Researcher: The surface in question is a stretch of beta strands with a neighbouring helix and loops, on a DUF695 domain-containing protein from Bacteroidota. The binder covering it is a nanobody.

The target sequence is: MNSEALNFINTDILNEKDKVIISFNRFSGIDEIHELDMKLYENIPKVIGRYDGHEIAMDDSHGTLFAYGNNAEKLFKAMQPILNEFDFLNEASVYLYFNKEDETFSELEFIMNK

The starting nanobody is: EVQLVESGGGLVQPGGSLRLSCAASGFFTFFGSSSWVRQAPGKGLEWVATISGFRNRTDYVDSVKGRFTISRDNAKKSLYLQMNSLRAEDTAVYYCAKRDIVHPNAEYRGQGTLVTVSS

A model of the two together, with the target as the first chain:
Amino acid sequence: MNSEALNFINTDILNEKDKVIISFNRFSGIDEIHELDMKLYENIPKVIGRYDGHEIAMDDSHGTLFAYGNNAEKLFKAMQPILNEFDFLNEASVYLYFNKEDETFSELEFIMNK
Amino acid sequence: EVQLVESGGGLVQPGGSLRLSCAASGFFTFFGSSSWVRQAPGKGLEWVATISGFRNRTDYVDSVKGRFTISRDNAKKSLYLQMNSLRAEDTAVYYCAKRDIVHPNAEYRGQGTLVTVSS
Repeated sequence: MNSEALNFINTDILNEKDKVIISFNRFSGIDEIHELDMKLYENIPKVIGRYDGHEIAMDDSHGTLFAYGNNAEKLFKAMQPILNEFDFLNEASVYLYFNKEDETFSELEFIMNK
Repeated sequence: EVQLVESGGGLVQPGGSLRLSCAASGFFTFFGSSSWVRQAPGKGLEWVATISGFRNRTDYVDSVKGRFTISRDNAKKSLYLQMNSLRAEDTAVYYCAKRDIVHPNAEYRGQGTLVTVSS
């Protein structure tokens, strides 16, 4: 069974209990976002997590990147060298979500490269 | 806030086909990782199919593989489930589900659409 099937069949505590969300409010075009998509997809070690794509608001005012893994801090650190290649992310908001086995969670919010 | 509305259910004979739709609203143009789940009368929720947010990778519960196809149209903000060769065991309320884009620890689902497969 591949990791994608595991991720949804059991959403509670498997390899994807944690989330990294990157929220940005500017970008120069869709081609740049597609390049970012491919680099994140290809370069996050599978033992750490997976990139799950982006969403752009209907009015193009902001966008969001989604990634899932077993530890949000490790996942973000694996993403960070790639994210730093893209100037439009310099002031993006980073959200780390940590789900614990007792069904509690914690979150951390900060600005990219601060 | 994201809202999801399922449609396309109905009464169909065994061996028939239905196409379910799920329309999303909100500020986002790209529909992230999304799933169909179902609940047969008196039973719990069963995962049916998932399409990933990136690369449209799909997966299915074994009982529907080869019969059901999940797909997405990002321009229409819609998720679909094509159901072929329907069987009585497919009778259920079907829901689409999306992982939260504002609060990633929550999943959103709609009100459901009833599929009844009966002679």

Modeller: All structures and effects here are computed predictions, plausible but untested by experiment. Mutations are always in the binder, numbered sequentially rather than by an antibody scheme.

Researcher: What does p.Thr29Tyr/p.Phe30Lys do in CDR1?

Modeller: The starting design has no reliable placement on the target, so the old contacts are unknown. Predicted binding is reduced. The mutant cannot be placed either, leaving the cause open.

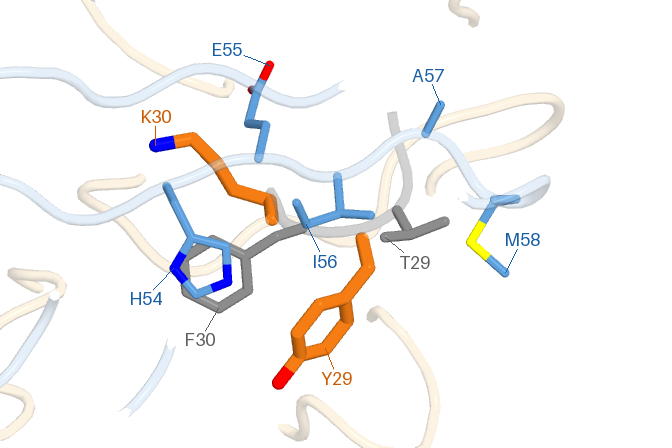
The p.Thr29Tyr/p.Phe30Lys site, with old side chains in gray, new ones in orange and target His54 through Met58 in blue. Here and below, any dashes link polar atoms that lie close in one sampled model; some don't hold up in repeat predictions, and the text doesn't count them.

Researcher: And p.Arg57Tyr/p.Lys98Tyr/p.Asn105Gln, across CDR2 and CDR3?

Modeller: Again the old contacts are unknown. Computed binding goes down. Two positive charges disappear, but without a dependable structure their role is unclear.

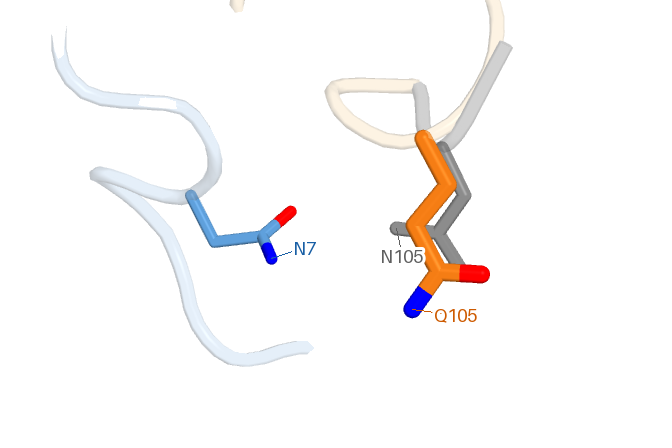
The p.Asn105Gln site near target Asn7, with the old binder laid onto the mutant's pose.

Researcher: What about p.Arg57Lys/p.Asn105Gly?

Modeller: Neither old residue has an assignable partner. Predicted binding is essentially unchanged, and placement remains uncertain. The starting design stays the best design so far.

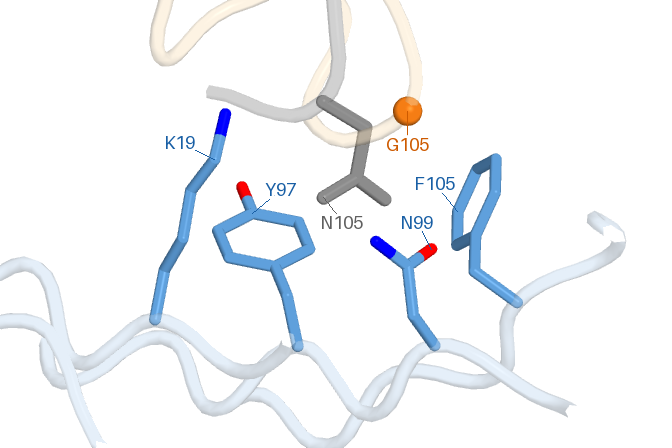
The p.Asn105Gly site with target Lys19, Tyr97, Asn99 and Phe105.

Researcher: How does p.Phe27Tyr/p.Ile101Thr fare?

Modeller: These residues, in CDR1 and CDR3, also lack known contacts. Predicted binding is improved, and a credible pose emerges. Binder Tyr27 rests against target Met58 and His62, while Thr101 makes a backbone hydrogen bond to target Lys19. These contacts may anchor both loops, though neither mutation can be credited alone. Both are carried forward.

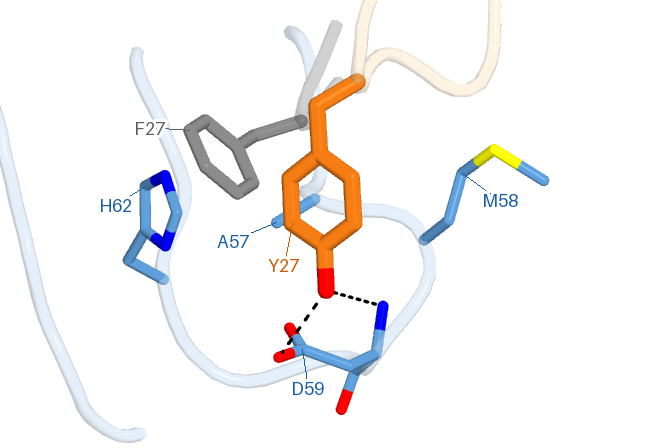
The p.Phe27Tyr site with target Ala57, Met58, Asp59 and His62.

Researcher: From there, what does p.Phe28Ala/p.Arg55Glu/p.Asn105Gly do?

Modeller: Binder Phe28 touches target Glu55, and Arg55 in CDR2 lies against the target helix at Met38 and Tyr41. Binder Asn105 hydrogen-bonds to target Asn99 and touches Phe105. The predicted effect is strongly negative, and the pose becomes unreliable. Placing glutamate beside an acidic helix may contribute, as may removing two contacting side chains.

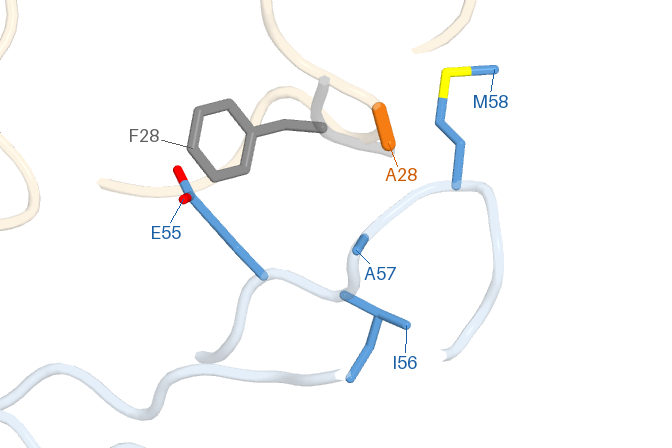
The p.Phe28Ala site near target Glu55 through Met58, overlaid on the earlier pose.

Researcher: And p.Phe28Ala/p.Phe31Tyr/p.Tyr108Leu?

Modeller: Binder Phe28 leans on target Glu55, Phe31 only grazes it, and Tyr108 in CDR3 has no consistent partner. Computed binding goes down sharply. No trustworthy pose remains to show which mutation is responsible.

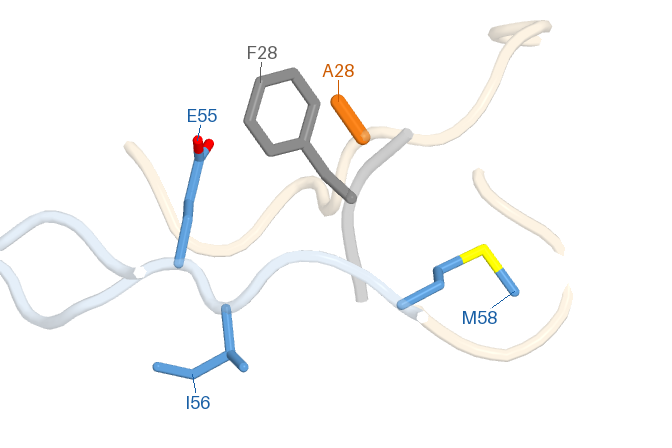
The p.Phe28Ala site with target Glu55, Ile56 and Met58, overlaid on the earlier pose.

Researcher: What happens with p.Ser52Lys/p.Asp100Leu/p.His103Tyr?

Modeller: Binder Ser52, in CDR2, brushes target Arg50 and Asp52. In CDR3, Asp100 touches target Phe66 near the similarly charged Asp52 and Glu55, and binder His103 makes a backbone hydrogen bond to target Lys19. Predicted binding is greatly reduced, with no clear placement. Any relief of charge repulsion is apparently outweighed, perhaps by added bulk.

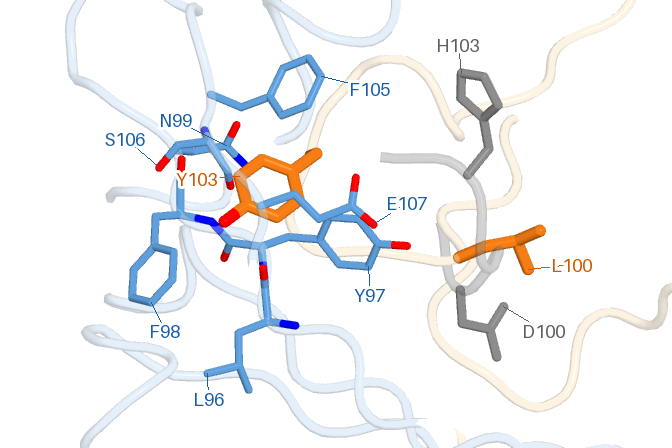
The p.Asp100Leu/p.His103Tyr sites with target Tyr97, Asn99 and Phe105, overlaid on the earlier pose.

Researcher: What about p.Phe28Ala/p.Thr29Gly?

Modeller: Binder Phe28 contacts target Glu55, while Thr29 hydrogen-bonds to the backbone of target Ile56 and touches Met58. The predicted effect is negative. Neither smaller residue holds a contact, and binder Phe30 leaves target His54. Binder Ser33 gains hydrogen bonds to target Arg50 and Asp52, but these seemingly cannot offset a loosened CDR1.

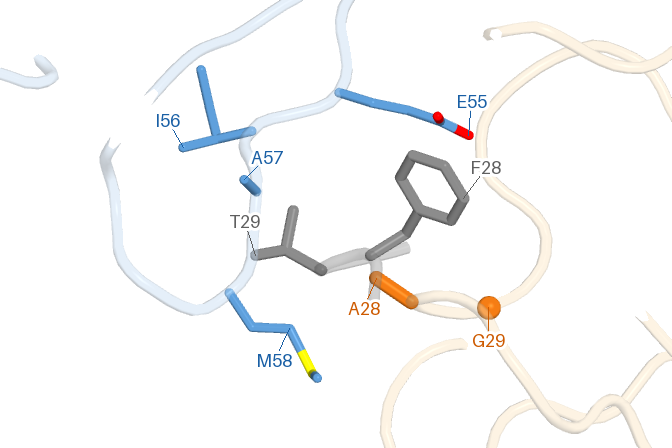
The p.Phe28Ala/p.Thr29Gly site with target Glu55 through Met58.

Researcher: And p.Phe30Ile/p.Val102Asp/p.Asn105Gly?

Modeller: Binder Phe30 covers target His54 and Glu55, Val102 makes a backbone hydrogen bond to target Tyr97, and Asn105 meets target Asn99 and Phe105. Computed binding falls steeply, and the pose is no longer dependable. Losing the ring or adding negative charge against an acidic target could each matter.

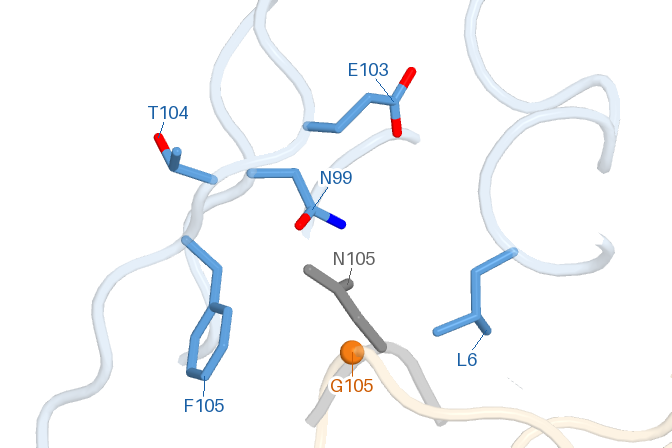
The p.Asn105Gly site with target Asn99, Glu103 and Phe105, overlaid on the earlier pose.

Researcher: How about p.Thr29Gly/p.Arg99Gln?

Modeller: Binder Thr29 holds target Ile56 and Met58. Arg99, in CDR3, forms a salt bridge with target Glu16 and lies on Tyr68, though close to the target's positive Arg50. The predicted effect is strongly negative, leaving placement uncertain. Two loops probably lose anchors at once.

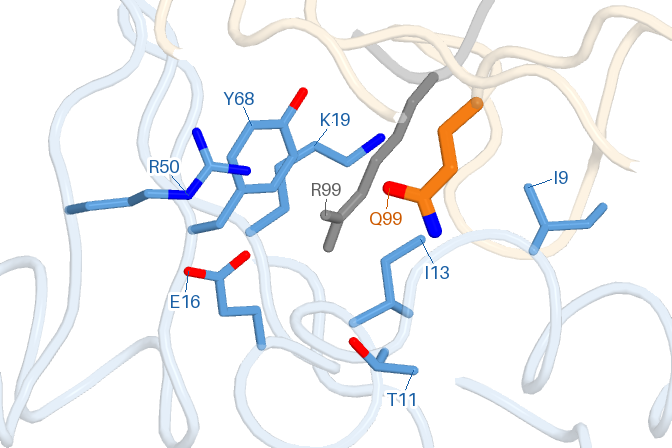
The p.Arg99Gln site with target Glu16, Lys19, Arg50 and Tyr68.

Researcher: What does p.Phe28Ala/p.Thr29Gly/p.Gly32Val do?

Modeller: Binder Phe28 and Thr29 contact target Glu55, Ile56 and Met58, while Gly32 has no stable partner. Computed binding goes up, and all three mutations are carried forward. In a shifted pose, binder Val32 nestles against target Gly53, His54, Glu55 and Phe66. Binder Ala28 and Gly29 pair backbone to backbone with target Ile56, and Phe31 does so with target His54, although CDR2 loses backbone bonds to target Asp52.

Since p.Phe28Ala/p.Thr29Gly alone reduces predicted binding, Val32 makes the difference in this combination. Its branched side chain suits extended backbones and may seat CDR1 along the target strand.

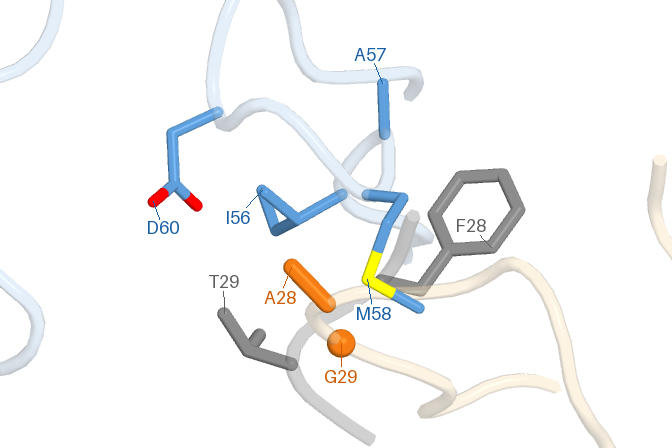
The p.Phe28Ala/p.Thr29Gly site with target Ile56, Met58 and Asp60, the old binder laid onto the new pose.

Researcher: On that design, what about p.Phe31Tyr/p.Tyr108His?

Modeller: Binder Phe31 pairs with and rests on target His54, and Tyr108 now touches target Met1. The predicted effect is positive, making this the best design so far. Binder Tyr31 keeps the same contacts, His108 has no lasting ones, and His103 loses its bond to target Lys19. The contacts do not explain the gain.

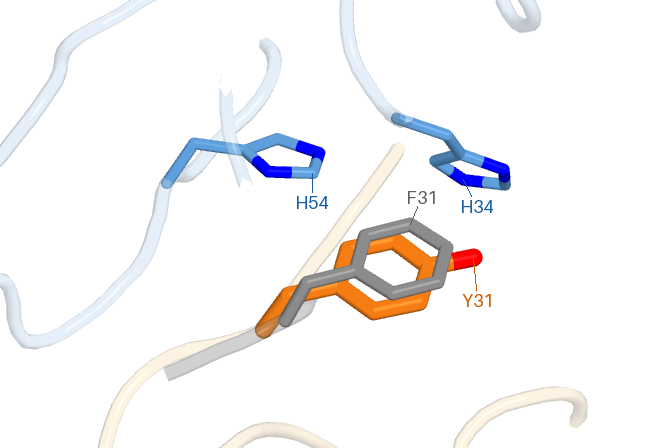
The p.Phe31Tyr site with target His34 and His54.

Researcher: And p.Gly26Ile/p.Thr101Val?

Modeller: Binder Gly26 skims target Met58, and Thr101 no longer has a regular partner. Predicted binding is much reduced. The pose shifts, with Ile26 only brushing target Met58 and Val101 grazing target Phe8. The added hydrophobicity buys little contact, and CDR1 may need glycine's flexibility.

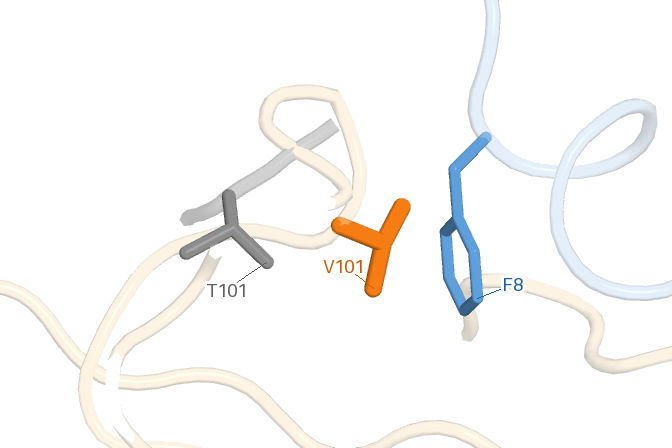
The p.Thr101Val site near target Phe8, with the old binder laid onto the new pose.

Researcher: What happens with p.Arg55Glu/p.Arg99Gln/p.Ala106Ser?

Modeller: Binder Arg55 lies across target Met38 and Tyr41 and forms a salt bridge with Glu42. Binder Arg99 bridges to target Glu16, while Ala106, in CDR3, has no persistent contact. Computed binding goes far down. The binder moves, Glu55 in its CDR2 disengages, and Gln99 retains only target Tyr68. Losing both salt bridges probably contributes.

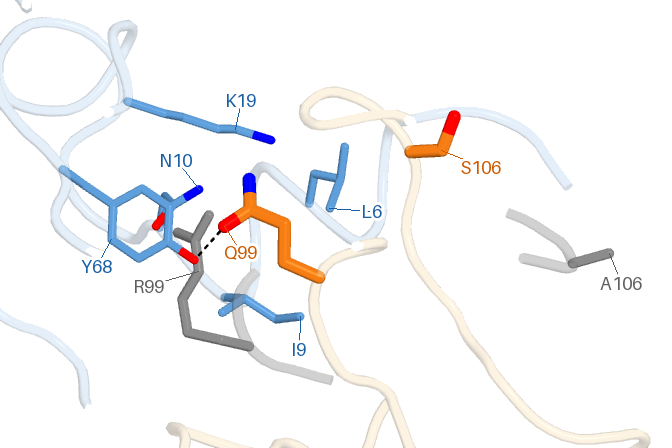
The p.Arg99Gln/p.Ala106Ser sites with target Leu6, Lys19 and Tyr68, the old binder laid onto the new pose.

Researcher: And just p.Arg55Glu/p.Arg99Gln?

Modeller: The same arginines start out paired with target Glu42 and Glu16. Predicted binding is reduced, though less severely. Binder Glu55 touches target Tyr41, and Gln99 touches target Lys19 and Tyr68, suggesting that contact alone cannot replace charge pairing. The comparison also implies that Ser106 adds harm in the previous mutant.

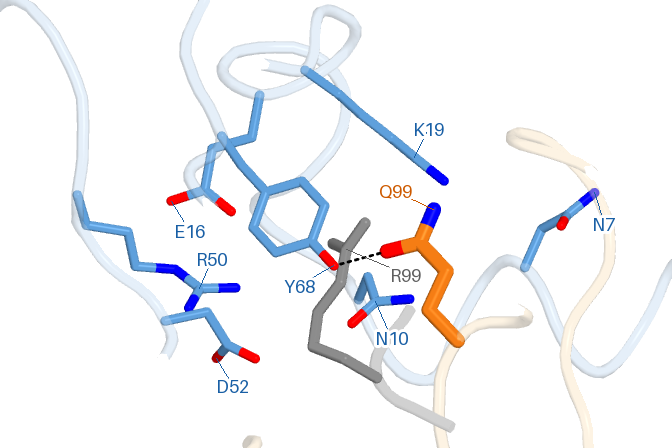
The p.Arg99Gln site with target Glu16, Lys19, Arg50 and Tyr68.

Researcher: What about p.Arg99Gln/p.Ala106Ser/p.His108Leu?

Modeller: Of these, only Arg99 consistently engages the target, at Glu16 and Tyr68. The predicted effect is negative. In a shifted pose, binder Gln99 hydrogen-bonds to target Lys19 and touches Phe66, and CDR3 reaches target Tyr97. These gains apparently do not repay the lost salt bridge, although the other mutations may share the cost.

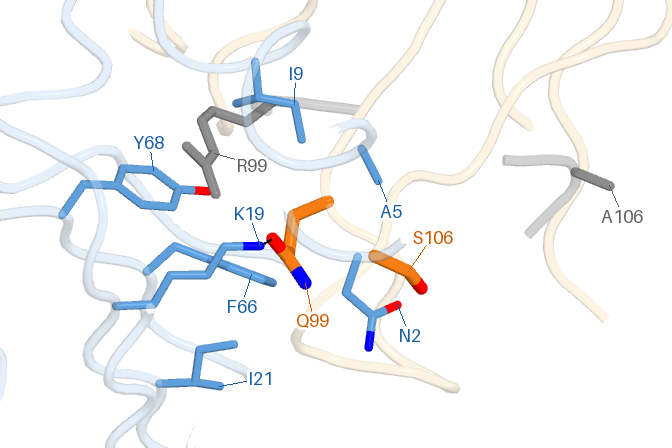
The p.Arg99Gln/p.Ala106Ser sites with target Asn2, Lys19, Phe66 and Tyr68, the old binder laid onto the new pose.

Researcher: How does p.Phe30Ile/p.Ala106Ser fare?

Modeller: Binder Phe30 lies against target Glu55, and Ala106 has no firm partner. Computed binding drops sharply. Ile30 only grazes target His54 and Glu55, and Ser106 gains no stable contact. A flat ring may cover this strand better than a branched chain, but Ser106 is also suspect.

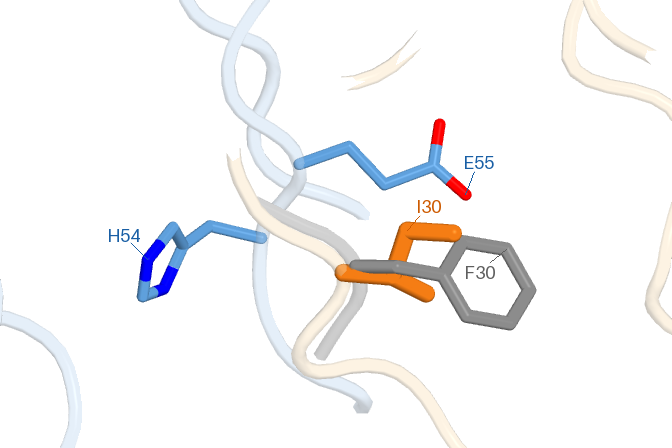
The p.Phe30Ile site with target His54 and Glu55.

Researcher: And p.Thr50Arg/p.Phe54His, in CDR2?

Modeller: Binder Thr50 has no sustained contact, whereas Phe54 sits among target Asp37, Met38, Tyr41 and Tyr51. Predicted binding is reduced. Binder Arg50 finds no partner, and binder His54 hydrogen-bonds to target Asp37 but leaves Tyr51. The pose shifts, and binder Arg55 loses target Met38 and Glu42. This largely hydrophobic niche probably prefers a nonpolar ring.

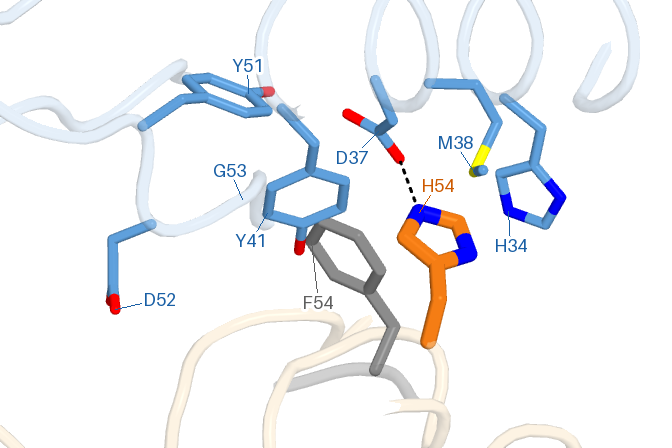
The p.Phe54His site with target His34, Asp37, Met38, Tyr41 and Tyr51.

Researcher: What does p.Phe30Ser/p.Pro104Tyr do?

Modeller: Binder Phe30 touches target Glu55, while Pro104, in CDR3, has no regular contact. Computed binding goes down. Ser30 hydrogen-bonds to target Glu55, and Tyr104 meets target Tyr97 and makes a backbone bond to Lys19. However, the pose shifts, separating binder Tyr27, Phe54 and Arg55 from target Glu55, Tyr51 and Met38, respectively. Those losses likely outweigh the gains.

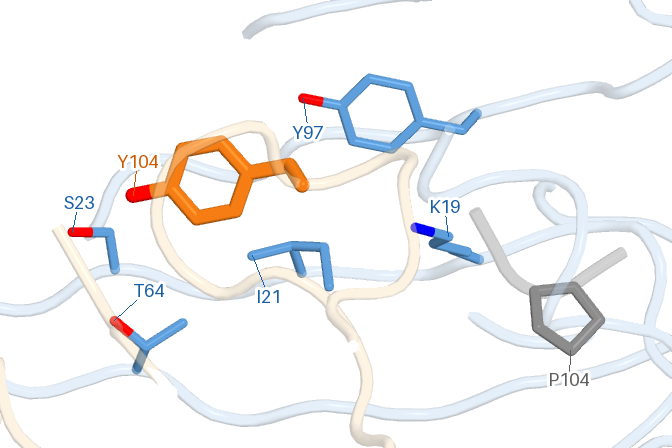
The p.Pro104Tyr site with target Lys19, Ile21 and Tyr97, the old binder laid onto the new pose.

Researcher: Which design is best overall?

Modeller: It carries p.Phe27Tyr/p.Phe28Ala/p.Thr29Gly/p.Phe31Tyr/p.Gly32Val/p.Ile101Thr/p.Tyr108His. Predicted binding is greatly improved over the start, with moderate confidence in the interface.

Its sequence is: EVQLVESGGGLVQPGGSLRLSCAASGYAGFYVSSSWVRQAPGKGLEWVATISGFRNRTDYVDSVKGRFTISRDNAKKSLYLQMNSLRAEDTAVYYCAKRDTVHPNAEHRGQGTLVTVSS

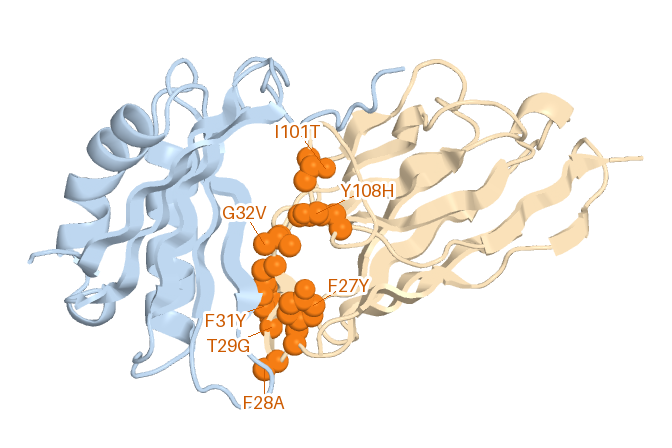
The whole final complex, with the target pale blue, the binder pale orange and side chains that differ from the start as orange spheres.

Researcher: What does this target want from a binder?

Modeller: The predictions favor a CDR1 running along the target strand from Asp52 to Ile56, hydrogen-bonded through binder Ala28, Gly29, Tyr31 and Ser33. Small residues at binder positions 28 and 29 are favored when accompanied by Val32, which reaches target Phe66. The binder's aromatic Tyr27 and Phe30 cover target Glu55, and Tyr31 rests on target His54.

They also favor a nonpolar ring at binder position 54, against the target helix and Tyr51, and positive side chains at binder Arg55, Lys98 and Arg99, paired with target Glu42, Glu55 and Glu16, respectively.

They disfavor neutralizing or reversing those charges, replacing binder Phe30 or Phe54, adding hydrophobic residues at binder positions 26 and 101 together, and placing serine at 106. Most of this evidence comes from combined mutations, so preferences at single positions remain inferences.